Student: Which surface does this nanobody cover on its target, a nuclear transport factor 2 family protein from Paenibacillus tarimensis?

The target sequence: MSQHAMQELFHKFCQSILEKNMDDFFELFDDEAVFEYPYAPNGYTERMEGKEAIVRHLKDFPQQVDITQFGEPSFYFTLDPSVMIVEFEVTDGRMLSTGKPYLQKYISVIKTKNSKIIHYKDYWNPLVALAAMQGEMQQQAF

The starting nanobody: DVQLVESGGGLVQPGGSLRLSCAASESNSIFAKDAWYRQGPGEQRELVAVINNEGNTKYADSVKGRFTISRDNAKNMVYLLMSNLRPEDTAVYYCNRLNSDPWGQGTQVTVSS

Structure prediction before any mutation:
């Protein structure tokens, strides 16, 4: 894909999250796409192989985390024209289980083929996630 | 598809103890919780115990002080240690990733003299 087309794909990625439109989000991925969490703590999901696994894992994300604003992304293009790196952050968002701010910072390594994402490496800070979830069990209903 | 297999149920006398096990085929999300539910005869399935990613726990009032949920993430195992069992604890027990499909077959616990 061209550099412009890859940037447009990333803007669709962000917009689908902001709108909570997970059907549009999943349409960005190839059926055989791989999604990874390289910084996930041991014992938690680190890798999803195929769109069905991605859907199973991410369909409930909007019920866990409410992201309402991303900051301006920084795009980095590589010698491989199918690969783009993006730095971006959440500037307004909340963990729904606690109502605490979720101000995550991301690096994403995105590989595309045939105008679809075929590999997404989602680098995030697990300490930010854990801090936002502190106290969630006090609000757990029975 | 995540597969959840419960085991460790059985017949026990009042005041007895049992340890239930739940084997999951996949790791869980860091944002998710693990839970035990139970369903008595003619009753709706009810939440009994919950554990989150940090090991914090919460229990239904009916089982507080008697039941303990724990987890071994490296093995994809969730446990329910049941102590001081009462006849009203008789139910099919299910593990789940907090009221989501799929559900396992469950494991029967019967407390009777």
């Amino acid at each position: 894909m061209s550099q412009h087309a890859m940037q447009e794909l990333f803007h669709k990625f962000c917009q689908s999250i902001l709108e909570k439109n997970m059907d549009d989000f999943f349409e960005l991925f190839d059926d055989e796409a791989v999604f990874e969490y390289p910084y996930a703590p041991n014992g938690y999901t680190e890798r999803m192989e195929g769109k069905e696994a991605i859907v199973r894992h991410l369909k409930d994300f909007p019920q866990q985390v409410d992201i309402t604003q991303f900051g301006e992304p920084s795009f980095y293009f590589t010698l491989d024209p199918s690969v783009m790196i993006v730095e971006f952050e959440v500037t307004d968002g909340r963990m729904l289980s606690t109502g605490k701010p979720y101000l995550q910072k991301y690096i994403s390594v995105i590989k595309t083929k045939n105008s679809k994402i075929i590999h997404y490496k989602d680098y995030w800070n697990p300490l930010v996630a854990l801090a936002a979830m502190q106290g969630e069990m006090q609000q757990q209903a029975f | 598809d995540v597969q959840l297999v419960e085991s460790g149920g059985g017949l026990v006398q009042p005041g007895g103890s049992l340890r239930l096990s739940c084997a999951a085929s996949e790791s869980n999300s860091i944002f998710a919780k693990d839970a035990w539910y139970r369903q008595g005869p003619g009753e709706q399935r009810e939440l009994v115990a919950v554990i989150n990613n940090e090991g914090n726990t919460k229990y239904a009032d009916s089982v507080k002080g008697r039941f303990t949920i724990s987890r071994d993430n490296a093995k994809n195992m969730v446990y329910l240690l049941m102590s001081n069992l009462r006849p009203e604890d008789t139910a099919v027990y299910y593990c789940n990733r907090l009221n989501s499909d799929p559900w396992g077959q469950g494991t029967q616990v019967t407390v009777s003299s």

Tutor: Its CDR1 lies against the target's Tyr44 loop and a largely hydrophobic patch around Trp124 and Met133. CDR2 and nearby framework residues cover the target's tail, including Met137 and Phe142. Numbering is sequential along each chain, not by an antibody scheme. All structures and binding outcomes here are computed, with no experiment behind them.

Student: What is the predicted effect of F31M on binding?

Tutor: Decline. The binder's Phe31 rests against the target's Gln64, Val65, Met95, Ala129 and Met133, while methionine keeps only Val65 and Met133. A broad ring probably fills this patch better than a flexible chain. The starting design remains the running best.

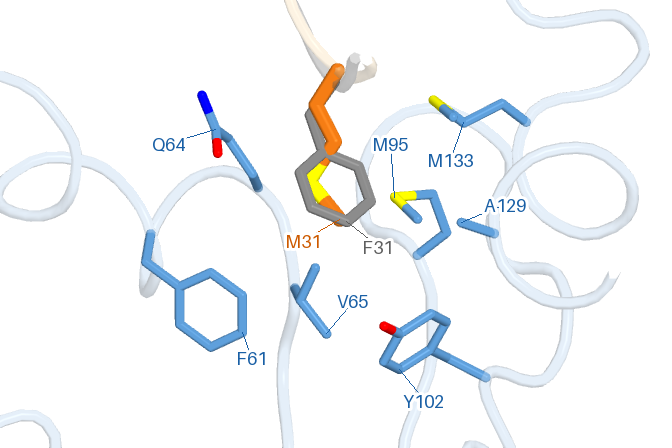
F31M near the target's Val65, Met95 and Met133, with the old side chain gray, the new one orange and target residues blue. Throughout, dashed lines are the polar contacts of just the one model drawn; the text goes by what most predictions agree on, which may be fewer bonds.

Student: Does F31E weaken or strengthen the modelled grip?

Tutor: It weakens it greatly, and the mutant has no reliable pose. Burying a carboxylate in the ring's hydrophobic surroundings would likely cost hydration with little in return. Phe31 stays.

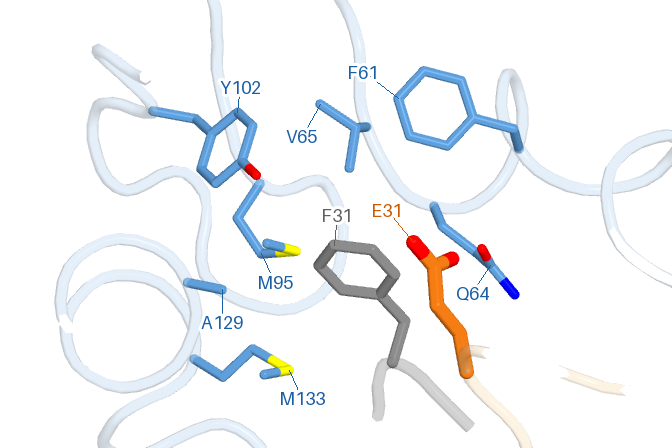
F31E laid onto the earlier design's pose, near the target's Val65, Met95 and Met133.

Student: Consider N53A, E54V and S100Y. Do they raise, lower or preserve predicted binding?

Tutor: They raise it, and all three enter the running best. Ala53 still touches the target's Tyr44, though it loses a backbone hydrogen bond there and contact with Met133. Val54 adds the target's Met133 to the Leu130 that glutamate touched, plausibly suiting these greasy neighbours better. Tyr100 grazes the target's Asp60, where serine had no steady contact. No single change can claim the credit.

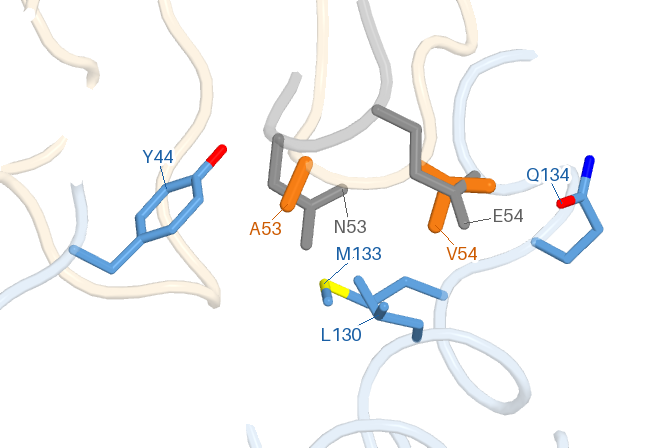
N53A and E54V with the target's Tyr44, Leu130 and Met133.

Student: Are A32S, K33L and D101E together harmful or helpful to the modelled complex?

Tutor: Helpful, so all are carried forward. Leu33 keeps the target's Met137 but gives up lysine's contact with Glu136 and hydrogen bond to Gln140. Ser32 now brushes the target's Gln64, and position 101 still has no steady partner. The binder's Phe31 trades the target's Met95 and Ala129 for Tyr37 and Trp124, so the benefit may come from CDR1 settling differently.

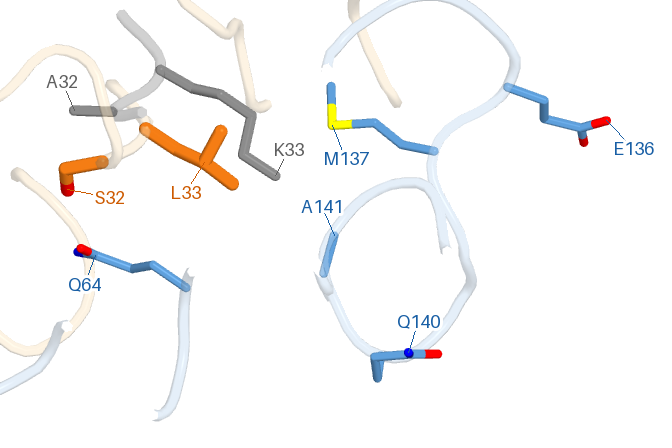
K33L and A32S with the target's Gln64, Glu136, Met137 and Gln140.

Student: If you tried S27W, I30F and V54N, what would you anticipate for binding?

Tutor: A steep predicted decline, with no trustworthy pose, so the running best stands. Ser27 lay against the target's Tyr44, Ile30 against Pro41, Tyr44 and Trp124, and Val54 against Leu130, Met133 and Gln134. Two large rings may crowd CDR1, and asparagine may suit valine's site poorly.

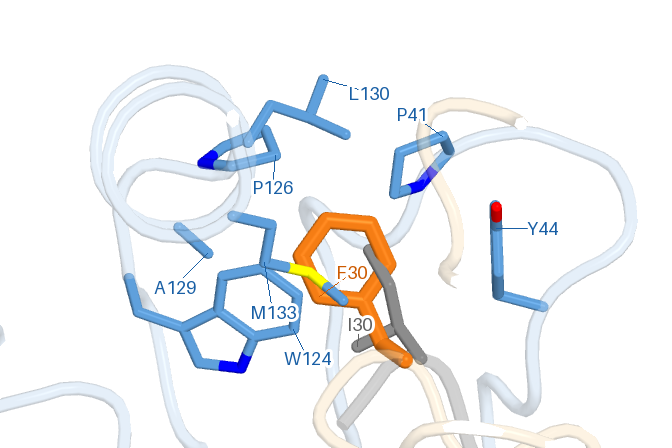
I30F with the target's Pro41, Tyr44 and Trp124.

Student: Briefly, what is the predicted consequence of L33V, A53S and L98R?

Tutor: A large decline, and none is kept. Val33 retains the target's Met137, and Arg98 hardly reaches Ala141, just like leucine. Ser53 gains a backbone hydrogen bond to the target's Tyr44 but loses Met133, which Ala53 touches in the running best. These small shifts don't account for so large a drop.

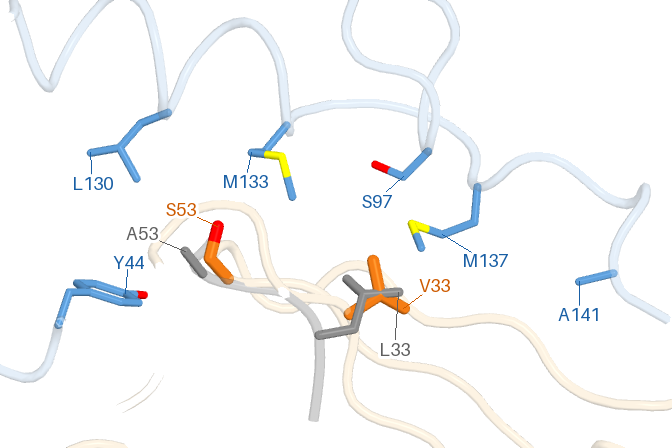
A53S and L33V with the target's Tyr44, Met133 and Met137.

Student: Do N28L, S32A and N56V loosen or tighten the predicted grip?

Tutor: They loosen it and are dropped. Leu28 keeps only one of asparagine's hydrogen bonds to the target's Thr45, and Ala32 skims Gln64 as serine did. Val56 still touches the target's Met137 but cannot make asparagine's hydrogen bonds to the Met133 and Gly135 backbone. This mutant cannot tell us which loss matters.

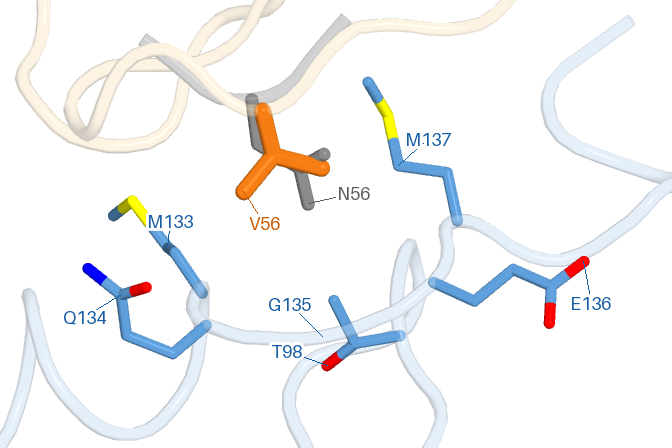
N56V with the target's Met133, Gly135 and Met137.

Student: Take L33F, V50I and Y100R. Does computed binding rise, fall or hold?

Tutor: It falls, so the running best is unchanged. Phe33 adds the target's Ser97 and Phe142, while Ile50 keeps valine's Met137 and Phe142. Arg100, replacing a lightly engaged tyrosine, bonds to the target's Arg56 backbone and forms a salt bridge with Asp60, but sits near the positive Lys59. Meanwhile the binder's Leu47 and Lys58 each lose a contact with the tail. Repulsion and those losses may outweigh the gains.

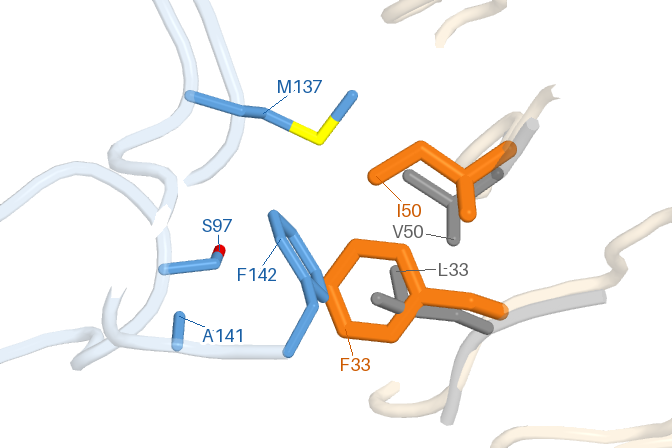
L33F and V50I with the target's Ser97, Met137 and Phe142.

Student: Do S32K, A53T and Y100D harm or help the predicted complex?

Tutor: They harm it badly, and none is retained. Lys32 reaches beyond the target's Gln64 toward Arg56, His57 and Asp60, but only weakly. Thr53 keeps alanine's contacts and adds a backbone hydrogen bond to the target's Tyr44. Asp100 merely grazes the target's Lys59, where tyrosine grazed Arg56. Two new charges without firm partners might be costly, but the cause is unclear.

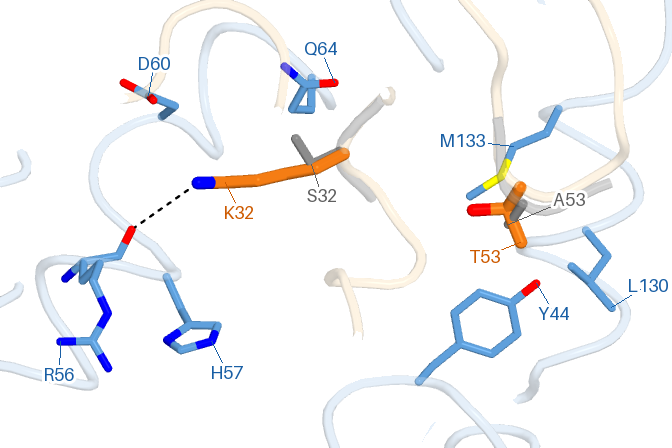
A53T and S32K with the target's Tyr44, Asp60, Gln64 and Met133.

Student: What would you expect for binding from N28G, D34E and N56I?

Tutor: Essentially no predicted change, so the running best stays. Gly28 preserves the hydrogen bonds to the target's Thr45, which need only the binder's backbone. Glu34, like aspartate, has no steady target contact. Ile56 keeps the target's Met137 and loses asparagine's hydrogen bonds, suggesting they are dispensable.

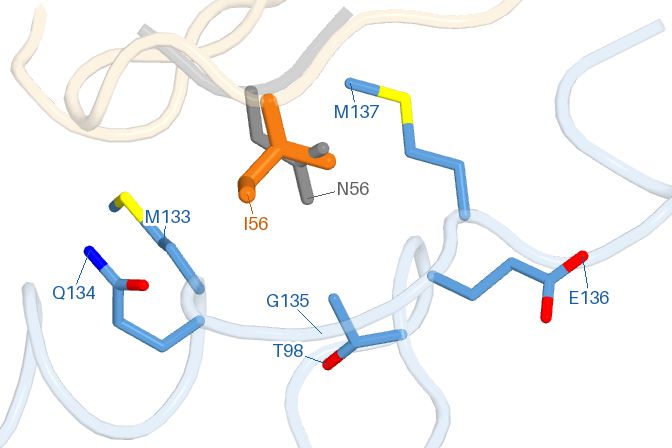
N56I with the target's Met133, Gly135 and Met137.

Student: What effect are N28F, V50L and Y59R predicted to have?

Tutor: None, essentially, and they are not adopted. Phe28 also preserves the backbone bonds to the target's Thr45. Leu50 keeps the target's Met137 and Phe142 and adds Gln139, while Arg59 only skims Phe142, as tyrosine did. Position 50 seems to accept a somewhat larger aliphatic side chain.

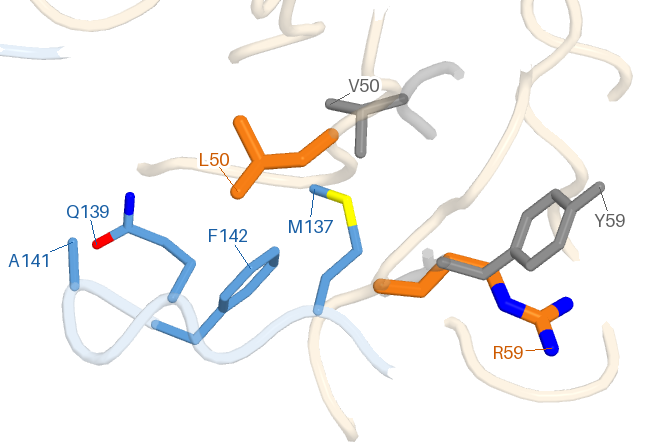
V50L and Y59R with the target's Met137, Gln139 and Phe142.

Student: Does D34L weaken or strengthen the computed grip?

Tutor: It strengthens it and joins the running best. Neither aspartate nor leucine steadily touches the target, so the effect is presumably indirect, perhaps through how CDR1 sits once the charge is gone. The binder's Ser29 gains a backbone hydrogen bond to the target's Thr45, Ile30 regains Leu130, and Phe31 regains Met95, while a few other contacts go. Similar shifts occur in mutants that fare no better, so they are an incomplete explanation.

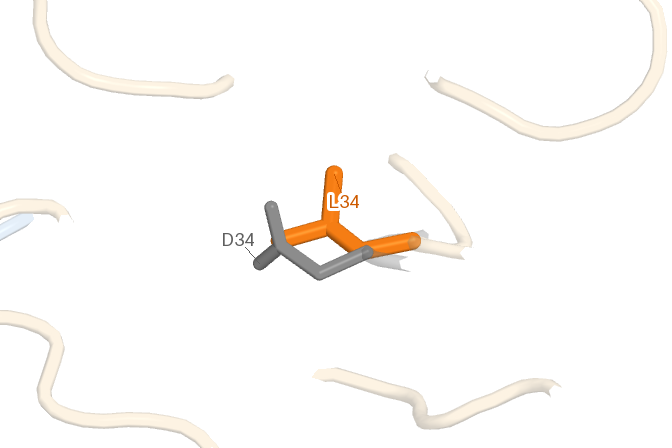
D34L, with no target residue close enough to be drawn.

Student: Consider E26L, I30V and K58N. Is predicted binding raised, lowered or preserved?

Tutor: Lowered sharply, so none is kept. Leu26 loses glutamate's salt bridge with the target's Arg56 and its contact with His57. The shorter Val30 no longer reaches the target's Leu130. Asn58 hardly meets the tail, where lysine lay along the target's Met137, Gln139 and Phe142 and hydrogen-bonded to Gln139. Any of these losses could contribute.

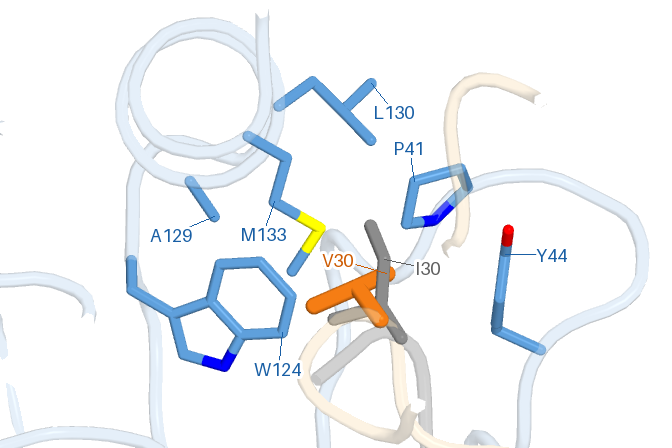
I30V with the target's Pro41, Tyr44, Trp124 and Leu130.

Student: Is N56V alone harmful or helpful in the model?

Tutor: Neither, it is roughly neutral, and Asn56 stays. Valine exchanges hydrogen bonds to the target's Met133 and Gly135 backbone for contact with Met137, apparently an even trade. That points to N28L or S32A in the earlier decline, although the running best has since gained Leu34.

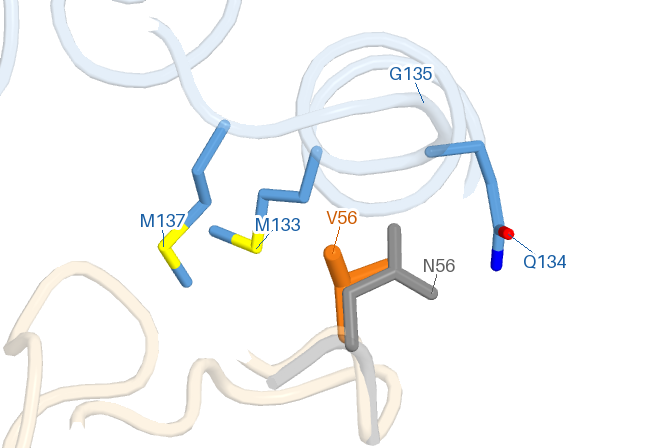
N56V with the target's Met133, Gly135 and Met137.

Student: If you tried N28L, S32G and A53S, what binding outcome would you anticipate?

Tutor: A large predicted decline, and they are dropped. Leu28 loses the backbone bonds to the target's Thr45, Gly32 brushes Gln64 as serine did, and Ser53 again loses Met133. The binder's Arg97 and Tyr100 also lose hydrogen bonds to the target's Arg56 backbone. Glycine may loosen CDR1, but no change is isolated.

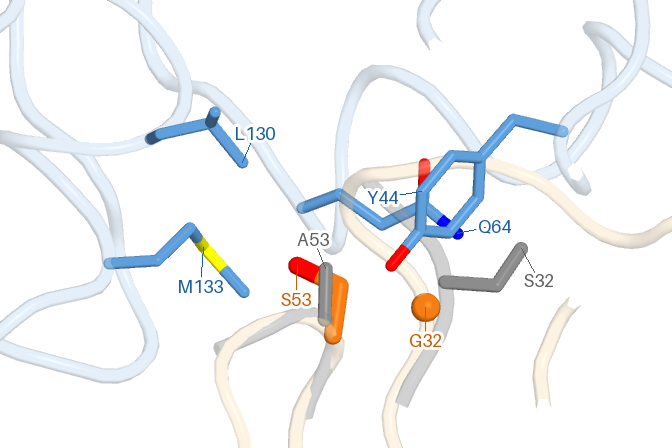
A53S and S32G with the target's Tyr44, Gln64 and Met133.

Student: Which design comes out best overall?

Tutor: The one carrying A32S, K33L, D34L, N53A, E54V, S100Y and D101E. Its modelled interface is confident, and it is predicted to bind far better than the start.

Its sequence: DVQLVESGGGLVQPGGSLRLSCAASESNSIFSLLAWYRQGPGEQRELVAVINAVGNTKYADSVKGRFTISRDNAKNMVYLLMSNLRPEDTAVYYCNRLNYEPWGQGTQVTVSS

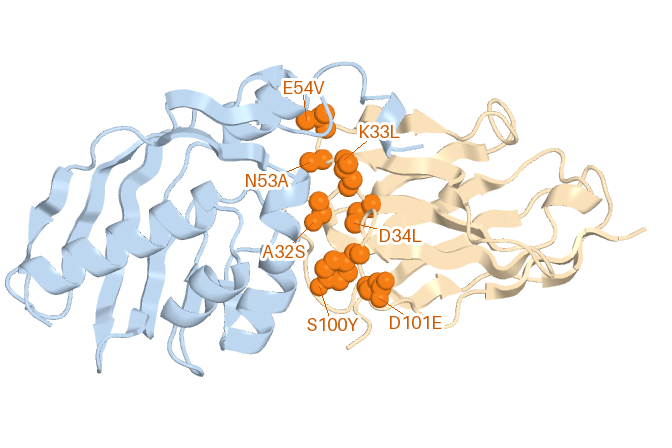
The final complex, with the target pale blue, the binder pale orange and side chains that differ from the start as orange spheres.

Student: So what does this target want from a binder?

Tutor: The predictions most clearly favor an aromatic ring at binder position 31, among the target's Val65, Met95, Trp124 and Met133, over methionine and especially glutamate. They also favor leucine over aspartate at 34, outside the contact surface.

From combined changes, they tentatively favor Ile30, Ala53 and Val54 against the target's Tyr44, Leu130 and Met133, with an aliphatic residue at 50 and Lys58 along the tail. In the final model, the binder's Glu26 and Arg97 pair with the target's Arg56 and Asp60, Tyr100 lies alongside, and the CDR1 backbone bonds to Thr45. Position 56 tolerates either asparagine or valine.

The predictions caution against added bulk at 27 and 30, leucine at 28, replacing Ser32, serine or threonine at 53, and charge at 100, though each appears only alongside other changes.